Student: A tyrosine sits among acidic residues, in a loop near the start of the target's chain. The target is a DUF2442 domain-containing protein, with this sequence: MTDIEYVDVVAVKALPDFHLWVRFSNGHEGVRDFRPLIAEGGPMAAQLRDAAVFNGVYVNDDVPAWPNGYEIDATNLHLKMMQEGLLIKTEAAE

The starting design is a 92-residue minibinder: MRDREAFESAEFQEAVREFREFVEEMYYRSPYEYDGFDFSFFREVRKAIEARDRRRLEEAIEEFLDELENGDFEYRDELERLLRNLLRAAEQ

Predicted structure:
Amino acid sequence: MTDIEYVDVVAVKALPDFHLWVRFSNGHEGVRDFRPLIAEGGPMAAQLRDAAVFNGVYVNDDVPAWPNGYEIDATNLHLKMMQEGLLIKTEAAE
Amino acid sequence: MRDREAFESAEFQEAVREFREFVEEMYYRSPYEYDGFDFSFFREVRKAIEARDRRRLEEAIEEFLDELENGDFEYRDELERLLRNLLRAAEQ
Repeated sequence: MTDIEYVDVVAVKALPDFHLWVRFSNGHEGVRDFRPLIAEGGPMAAQLRDAAVFNGVYVNDDVPAWPNGYEIDATNLHLKMMQEGLLIKTEAAE
Repeated sequence: MRDREAFESAEFQEAVREFREFVEEMYYRSPYEYDGFDFSFFREVRKAIEARDRRRLEEAIEEFLDELENGDFEYRDELERLLRNLLRAAEQ
């Protein structure tokens, strides 16, 4: 069983339909649907339903952050994306 | 280094294991539980442990304890206990 993998977020990109592409410091990357979080994550997360806010995502001190002040922990995001099967690792072509 | 020896002790490894289990419980139990718990402090503690740097660990723990004192984190007492156990175990 793999221990939790501690990572930073190094890049993010907002995609259509409240999807977010994320690249982590360990070379993993993937796309996650944030609509469940927006629906169930509380008042700050709910503000991301405004596309102008969601699309303003950026990396702040190694985590994804949004203009309304909402942030997501990088290691937590990585864990959830791993559990959901969303991560790939970029490797040299063989 | 003597700090590295403390960081390899069974006592320190047990303190780290307890701390990591608590942190993992927070991650698994409530993926939406962002407020009242600042994971960046966990990152600084982890980095100090990986560097086997006692003074860096002391600083990271003291900053974390200060944050807990000023907040309303539900599991504050347990987290404070875990942080102080880490610090004690890092001191031979």

Tutor: That tyrosine is the target's Y6. Every structure and binding effect we discuss is computed, not measured. The starting design has no reliable modelled position on the target, so its contacts are unknown.

Student: The first step changes the binder's Y to R at position 27, in helix 1, and R to E at position 43, in helix 2. Does this reduce affinity?

Tutor: Yes, predicted affinity decreases. The binder still has no definite placement, and the starting design stays.

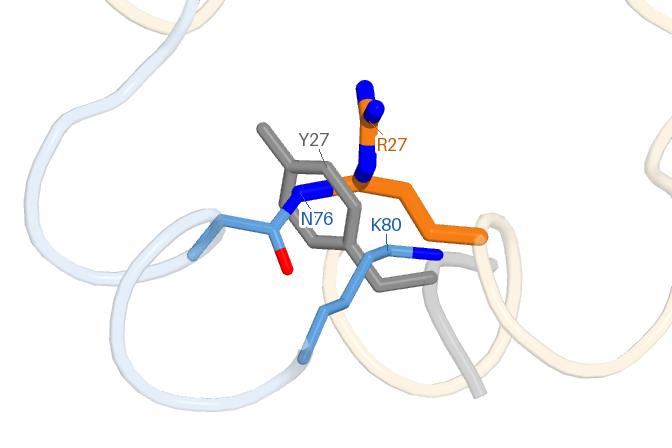
Y to R at position 27 near target N76 and K80, with the old binder overlaid on the new pose, the old side chain gray, the new one orange and target residues blue. The close-ups each come from a single predicted structure, whose polar contacts are dashed; a bond that most other predictions lack is treated as absent in the text.

Student: Is Y to N at position 27, with Y to L at loop position 34 and R to K at position 46 in helix 2, a gain or a loss?

Tutor: A predicted loss, with no trustworthy contacts to explain it.

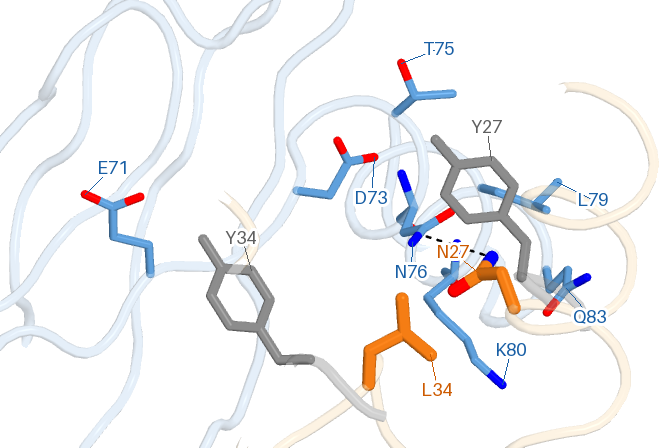
Y to N at position 27 and Y to L at position 34, with target D73, N76 and K80.

Student: Do E to I at position 24 and Y to F at position 28, both in helix 1, plus R to M at position 43, disrupt association?

Tutor: Yes, modelled association suffers. These more hydrophobic side chains leave the placement uncertain.

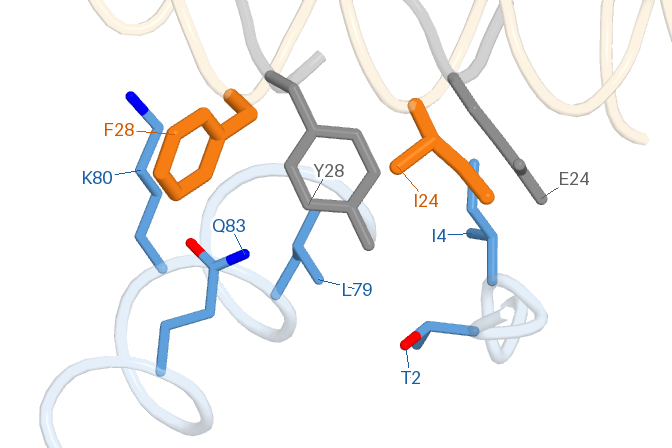
E to I at position 24 and Y to F at position 28, with target I4, L79 and Q83.

Student: True or false: Y to F at position 34, with F to R at position 39 in helix 2, strengthens binding.

Tutor: False; predicted binding gets weaker, and the binder remains unplaced.

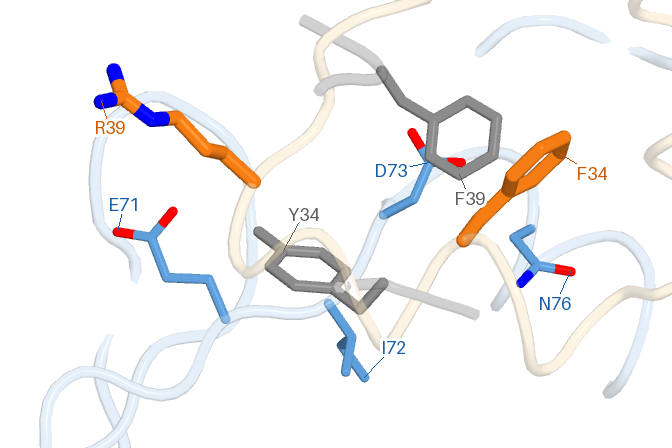
Y to F at position 34 and F to R at position 39, with target E71, I72, D73 and N76.

Student: Do V to K at position 23 and Y to N at position 27, both in helix 1, raise, lower or preserve binding?

Tutor: They lower it in the prediction. Without a dependable arrangement, the cause is unclear.

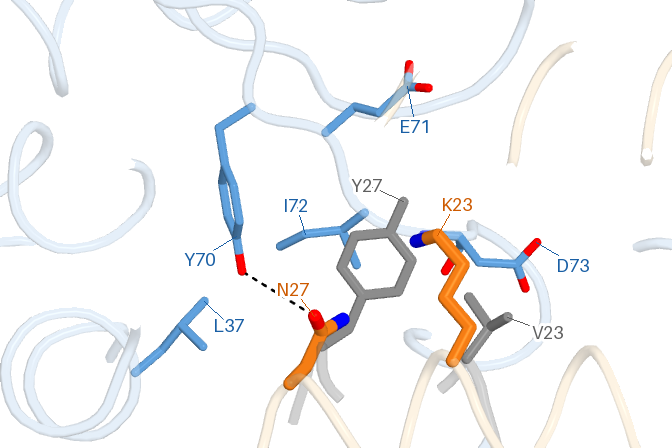
V to K at position 23 and Y to N at position 27 near target L37, Y70 and I72, with the old binder overlaid.

Student: Does R to M at position 20 in helix 1, with Y to W at position 34 and R to Q at position 46, reduce affinity?

Tutor: Yes, computed affinity falls, again with no clear interface.

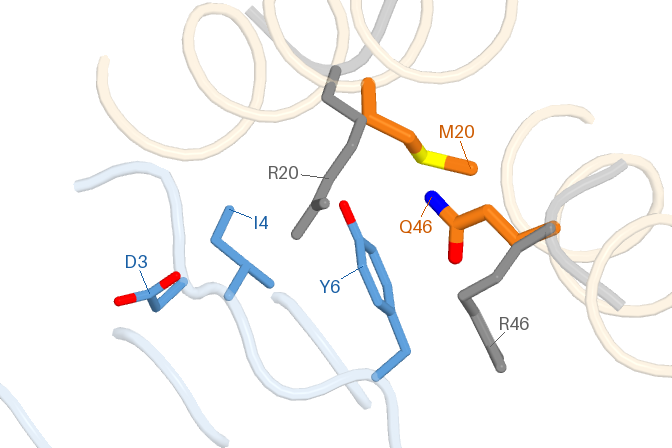
R to M at position 20 and R to Q at position 46, with target D3, I4 and Y6.

Student: Take R to H at position 20, Y to N at loop position 32 and R to Y at position 43. Gain or loss?

Tutor: An expected loss. Where the binder sits is still unresolved.

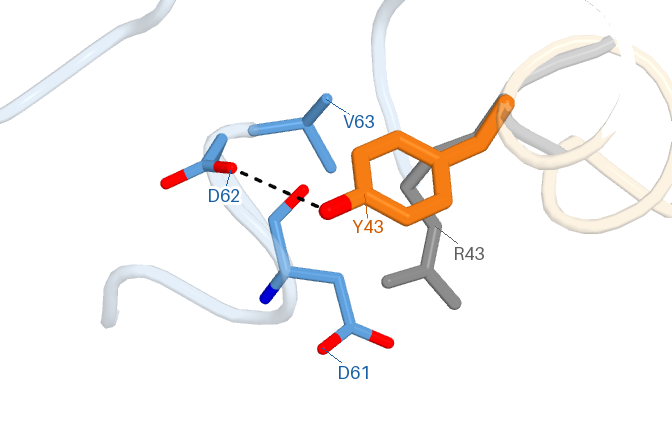
R to Y at position 43 near target D61, D62 and V63, with the old binder overlaid.

Student: Do V to I at position 23 and R to L at position 46 disrupt association?

Tutor: Yes, predicted association weakens, and no credible complex emerges.

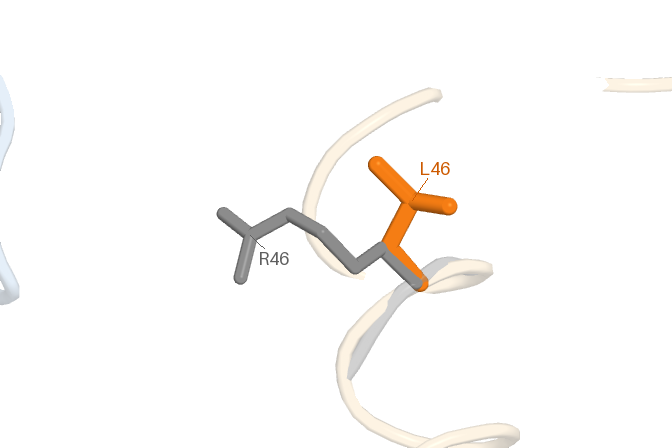
R to L at position 46, with the old binder overlaid and no target residue near enough to draw.

Student: True or false: R to Q at position 20, with Y to F at position 28, strengthens binding.

Tutor: False; computed binding is essentially unchanged and the placement stays uncertain. The starting design is still the best design so far.

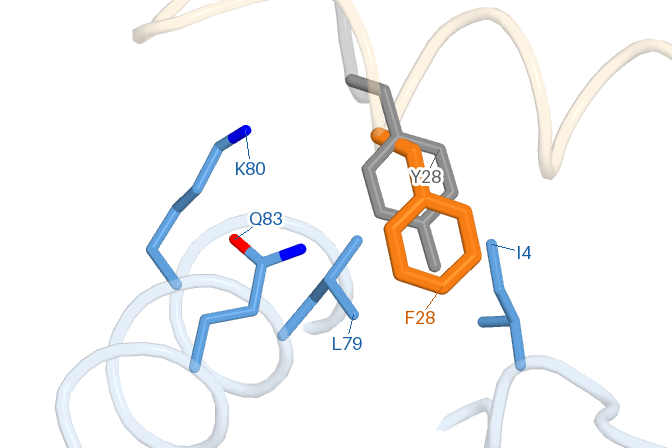
Y to F at position 28, with target I4, L79, K80 and Q83.

Student: Do Y to M at position 27 and S to V at position 40, in helix 2, raise, lower or preserve binding?

Tutor: They raise predicted binding greatly, and both carry forward. The binder now takes a definite position. Its M27 rests against the target's N76 and hydrogen-bonds through its backbone to K80, while its V40 lies against the target's D73. A flexible methionine may fit where a rigid ring or polar side chain does not, and valine adds a compact nonpolar surface. Neither can be credited alone.

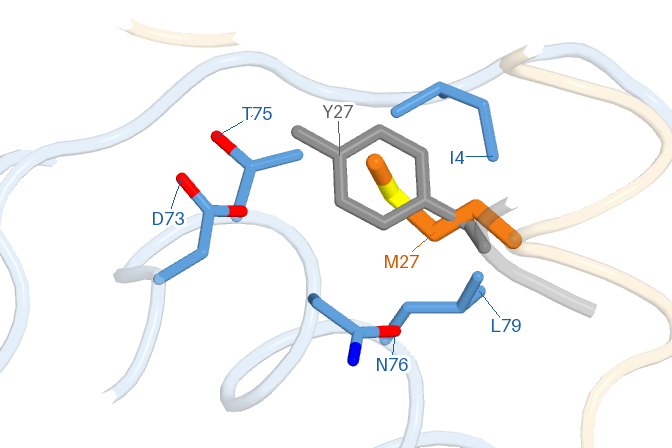
Y to M at position 27, with target I4, T75, N76 and L79.

Student: In that design, the binder's E24 touches the target's I4 and Y6, hydrogen-bonding to Y6. Its Y28 touches the target's M1 and L79, with hydrogen bonds to M1's backbone and, from its own backbone, to Q83. Do E to L at position 24 and Y to M at position 28 reduce affinity?

Tutor: Yes, predicted affinity drops sharply, and the defined placement is lost. Leucine cannot replace glutamate's hydrogen bond, and methionine lacks tyrosine's polar ring. Either could matter.

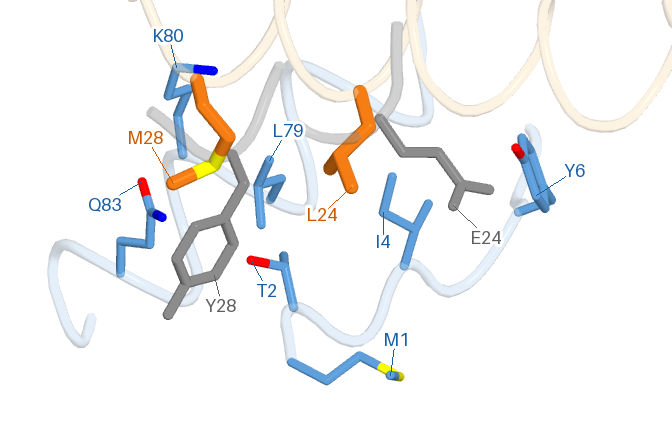
E to L at position 24 and Y to M at position 28, with target M1, I4, Y6 and L79.

Student: The binder's S30, in the loop, hydrogen-bonds through its backbone to the target's K80. Is S to Y at position 30, with E to F at position 24, a gain or a loss?

Tutor: A large predicted loss, leaving no reliable placement. Phenylalanine cannot make glutamate's hydrogen bond to Y6, and tyrosine might crowd the loop.

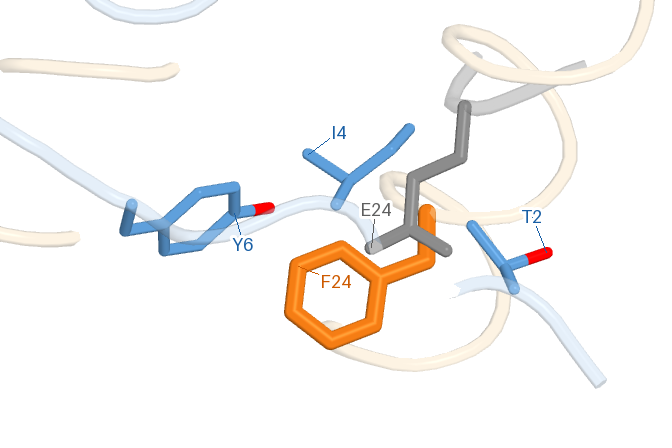
E to F at position 24, with target T2, I4 and Y6.

Student: Do E to L at position 24, beside the target's Y6, and M to H at position 27, beside its N76, disrupt association?

Tutor: Yes, modelled association is severely disrupted and the binder is unplaced again. These three steps all remove E24, suggesting that its hydrogen bond helps position helix 1. Each includes another change, though, and here histidine may fit poorly in methionine's place.

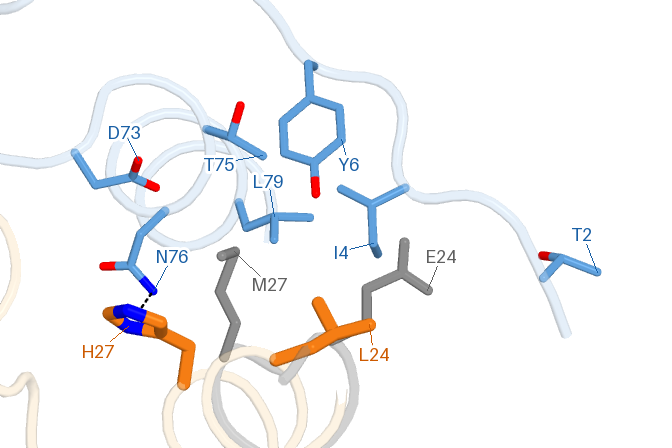
E to L at position 24 and M to H at position 27, with target I4, Y6, T75 and N76.

Student: The binder's Y28 still meets the target's M1, L79 and Q83, while its E44, in helix 2, has no lasting contact. True or false: Y to H at position 28, with E to R at position 44, strengthens binding.

Tutor: True, predicted binding improves, making this the best design so far. H28 hydrogen-bonds to the backbone of the target's T2 and nestles against T2, I4 and L79. R44 forms a salt bridge with the target's E71. Histidine retains a ring that can hydrogen-bond, and arginine turns possible repulsion into attraction, so both may help.

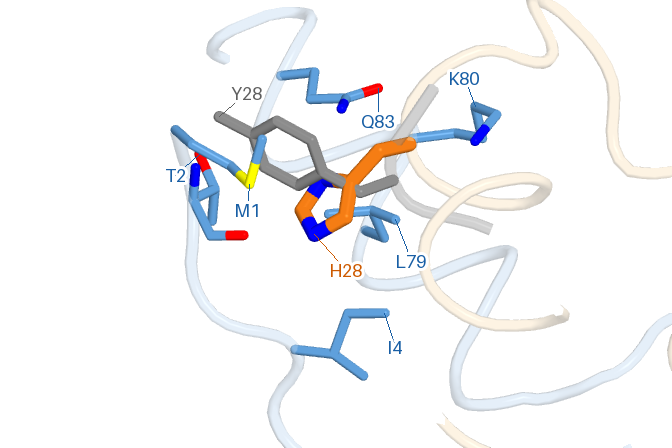
Y to H at position 28, with target M1, T2, I4 and L79.

Student: In helix 2, the binder's F42 touches the target's Y6. Its R43 makes a salt bridge with the target's D8, hydrogen-bonds to V7's backbone and lies along D62 and V63. Do F to L at position 42 and R to K at position 43 raise, lower or preserve binding?

Tutor: They lower predicted binding greatly. L42 has no persistent target contact. K43 keeps D8 and V63, exchanging the V7 hydrogen bond for one to D62's backbone. Elsewhere, the binder's M27 gains the target's T75, while its Y32 and E33 lose the target's E40 and I72, respectively. Leucine may be too small to replace the ring, but this step does not isolate that.

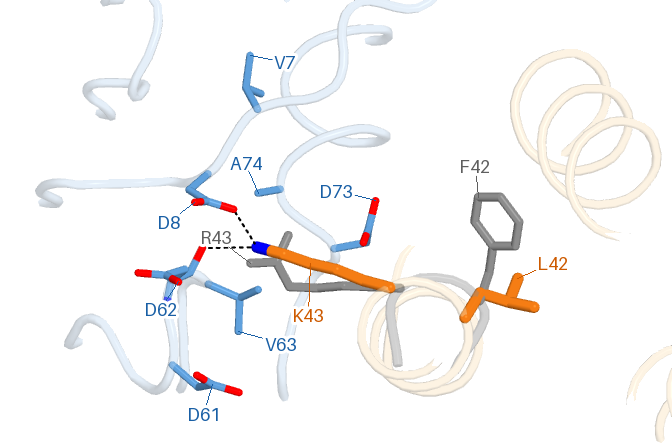
F to L at position 42 and R to K at position 43, with target V7, D8, D62 and V63.

Student: The binder's loop residue E33 makes a salt bridge with the target's R32 and touches I72 and L77. Its F37, in helix 2, has no stable contact, and its R43 still pairs with the target's D8. Do E to P at position 33, F to H at position 37 and R to H at position 43 reduce affinity?

Tutor: No, predicted affinity increases, and all three carry forward. P33 sits against the target's P36, L37 and E40, and H37 meets Y70. H43 hydrogen-bonds to the backbone of the target's D61 and keeps D62 and V63. The binder's Y32 leaves the target's E40 for R32 and the backbone of D33, and its M27 reaches T75. Proline may stiffen the loop in a useful shape. The salt bridges from positions 33 and 43 appear dispensable in this combination.

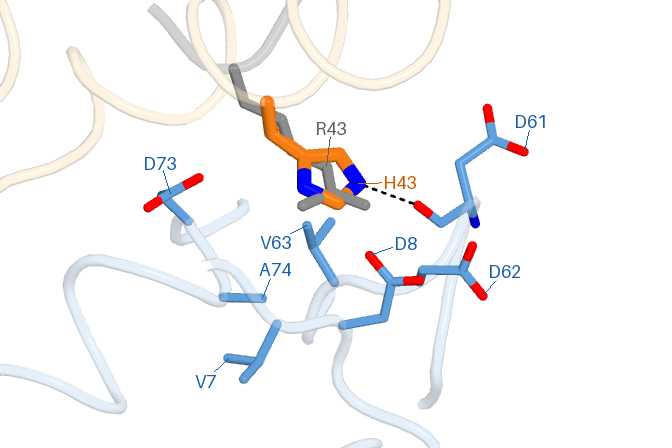
R to H at position 43, with target D8, D61, D62 and V63.

Student: In the loop, the binder's Y34 touches the target's E40, and its G36 only grazes Y70 and I72. Are Y to E at position 34 and G to E at position 36 a gain or a loss?

Tutor: A predicted loss, so neither is kept. E34 touches the target's G41. E36 makes a salt bridge with the target's R32, contacts L37 and I72, and pairs backbones with D73. The binder's H37 and V40 also gain contact with the target's E71, but its Y32 loses the target's R32, D33 and P36. Perhaps replacing glycine distorts the loop, or E34 brings unwelcome charge near the target's E40. More contacts need not mean a better design.

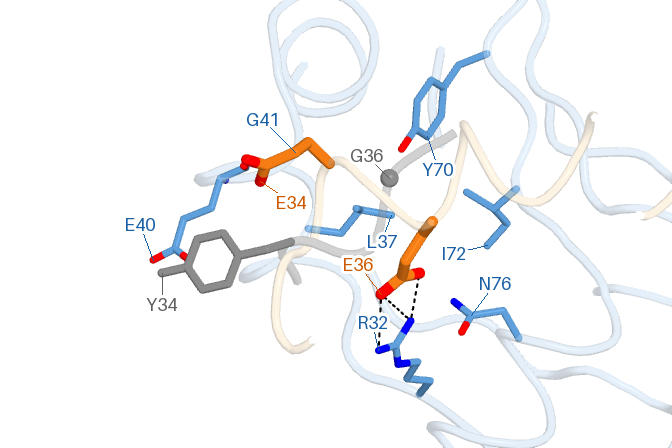
Y to E at position 34 and G to E at position 36, with target R32, L37, E40, G41 and I72.

Student: Which design is best overall?

Tutor: The one with M27, H28, P33, H37, V40, H43 and R44. It has a confidently modelled interface and is predicted to bind far better than the start: MRDREAFESAEFQEAVREFREFVEEMMHRSPYPYDGHDFVFFHRVRKAIEARDRRRLEEAIEEFLDELENGDFEYRDELERLLRNLLRAAEQ

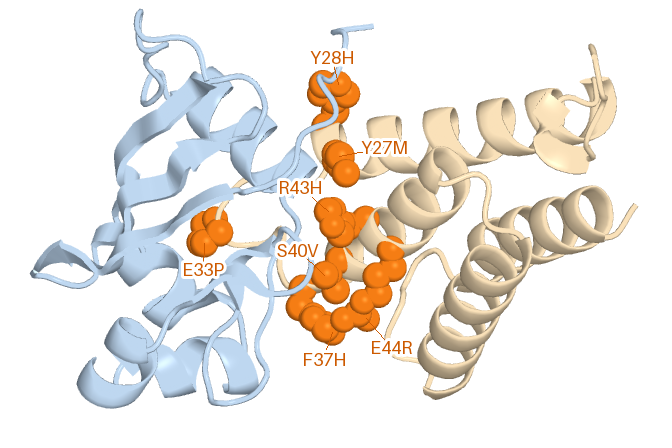
The final complex, with the target pale blue, the binder pale orange and side chains that differ from the start as orange spheres.

Student: What does this target want from a binder?

Tutor: In helix 1, the predictions favor glutamate at 24 to hydrogen-bond with the target's Y6, flexible methionine at 27 against I4, T75 and N76, and a small polar ring at 28 near T2 and L79. In the loop, they favor Y32 and P33 against the target's P36 and L37, with D35 pairing with its K80.

In helix 2, they favor H37 at the target's Y70, F39 at D73 and N76, and V40 and H43 at V63. Positive charges meet the target's acids: R44 at E71, R46 at D8, and K47 at D8 and D62.

They argue against hydrophobic replacements at 24, glutamates at 34 and 36 together, and leucine at 42 with lysine at 43. Every step combines changes, so preferences at single positions remain inferences.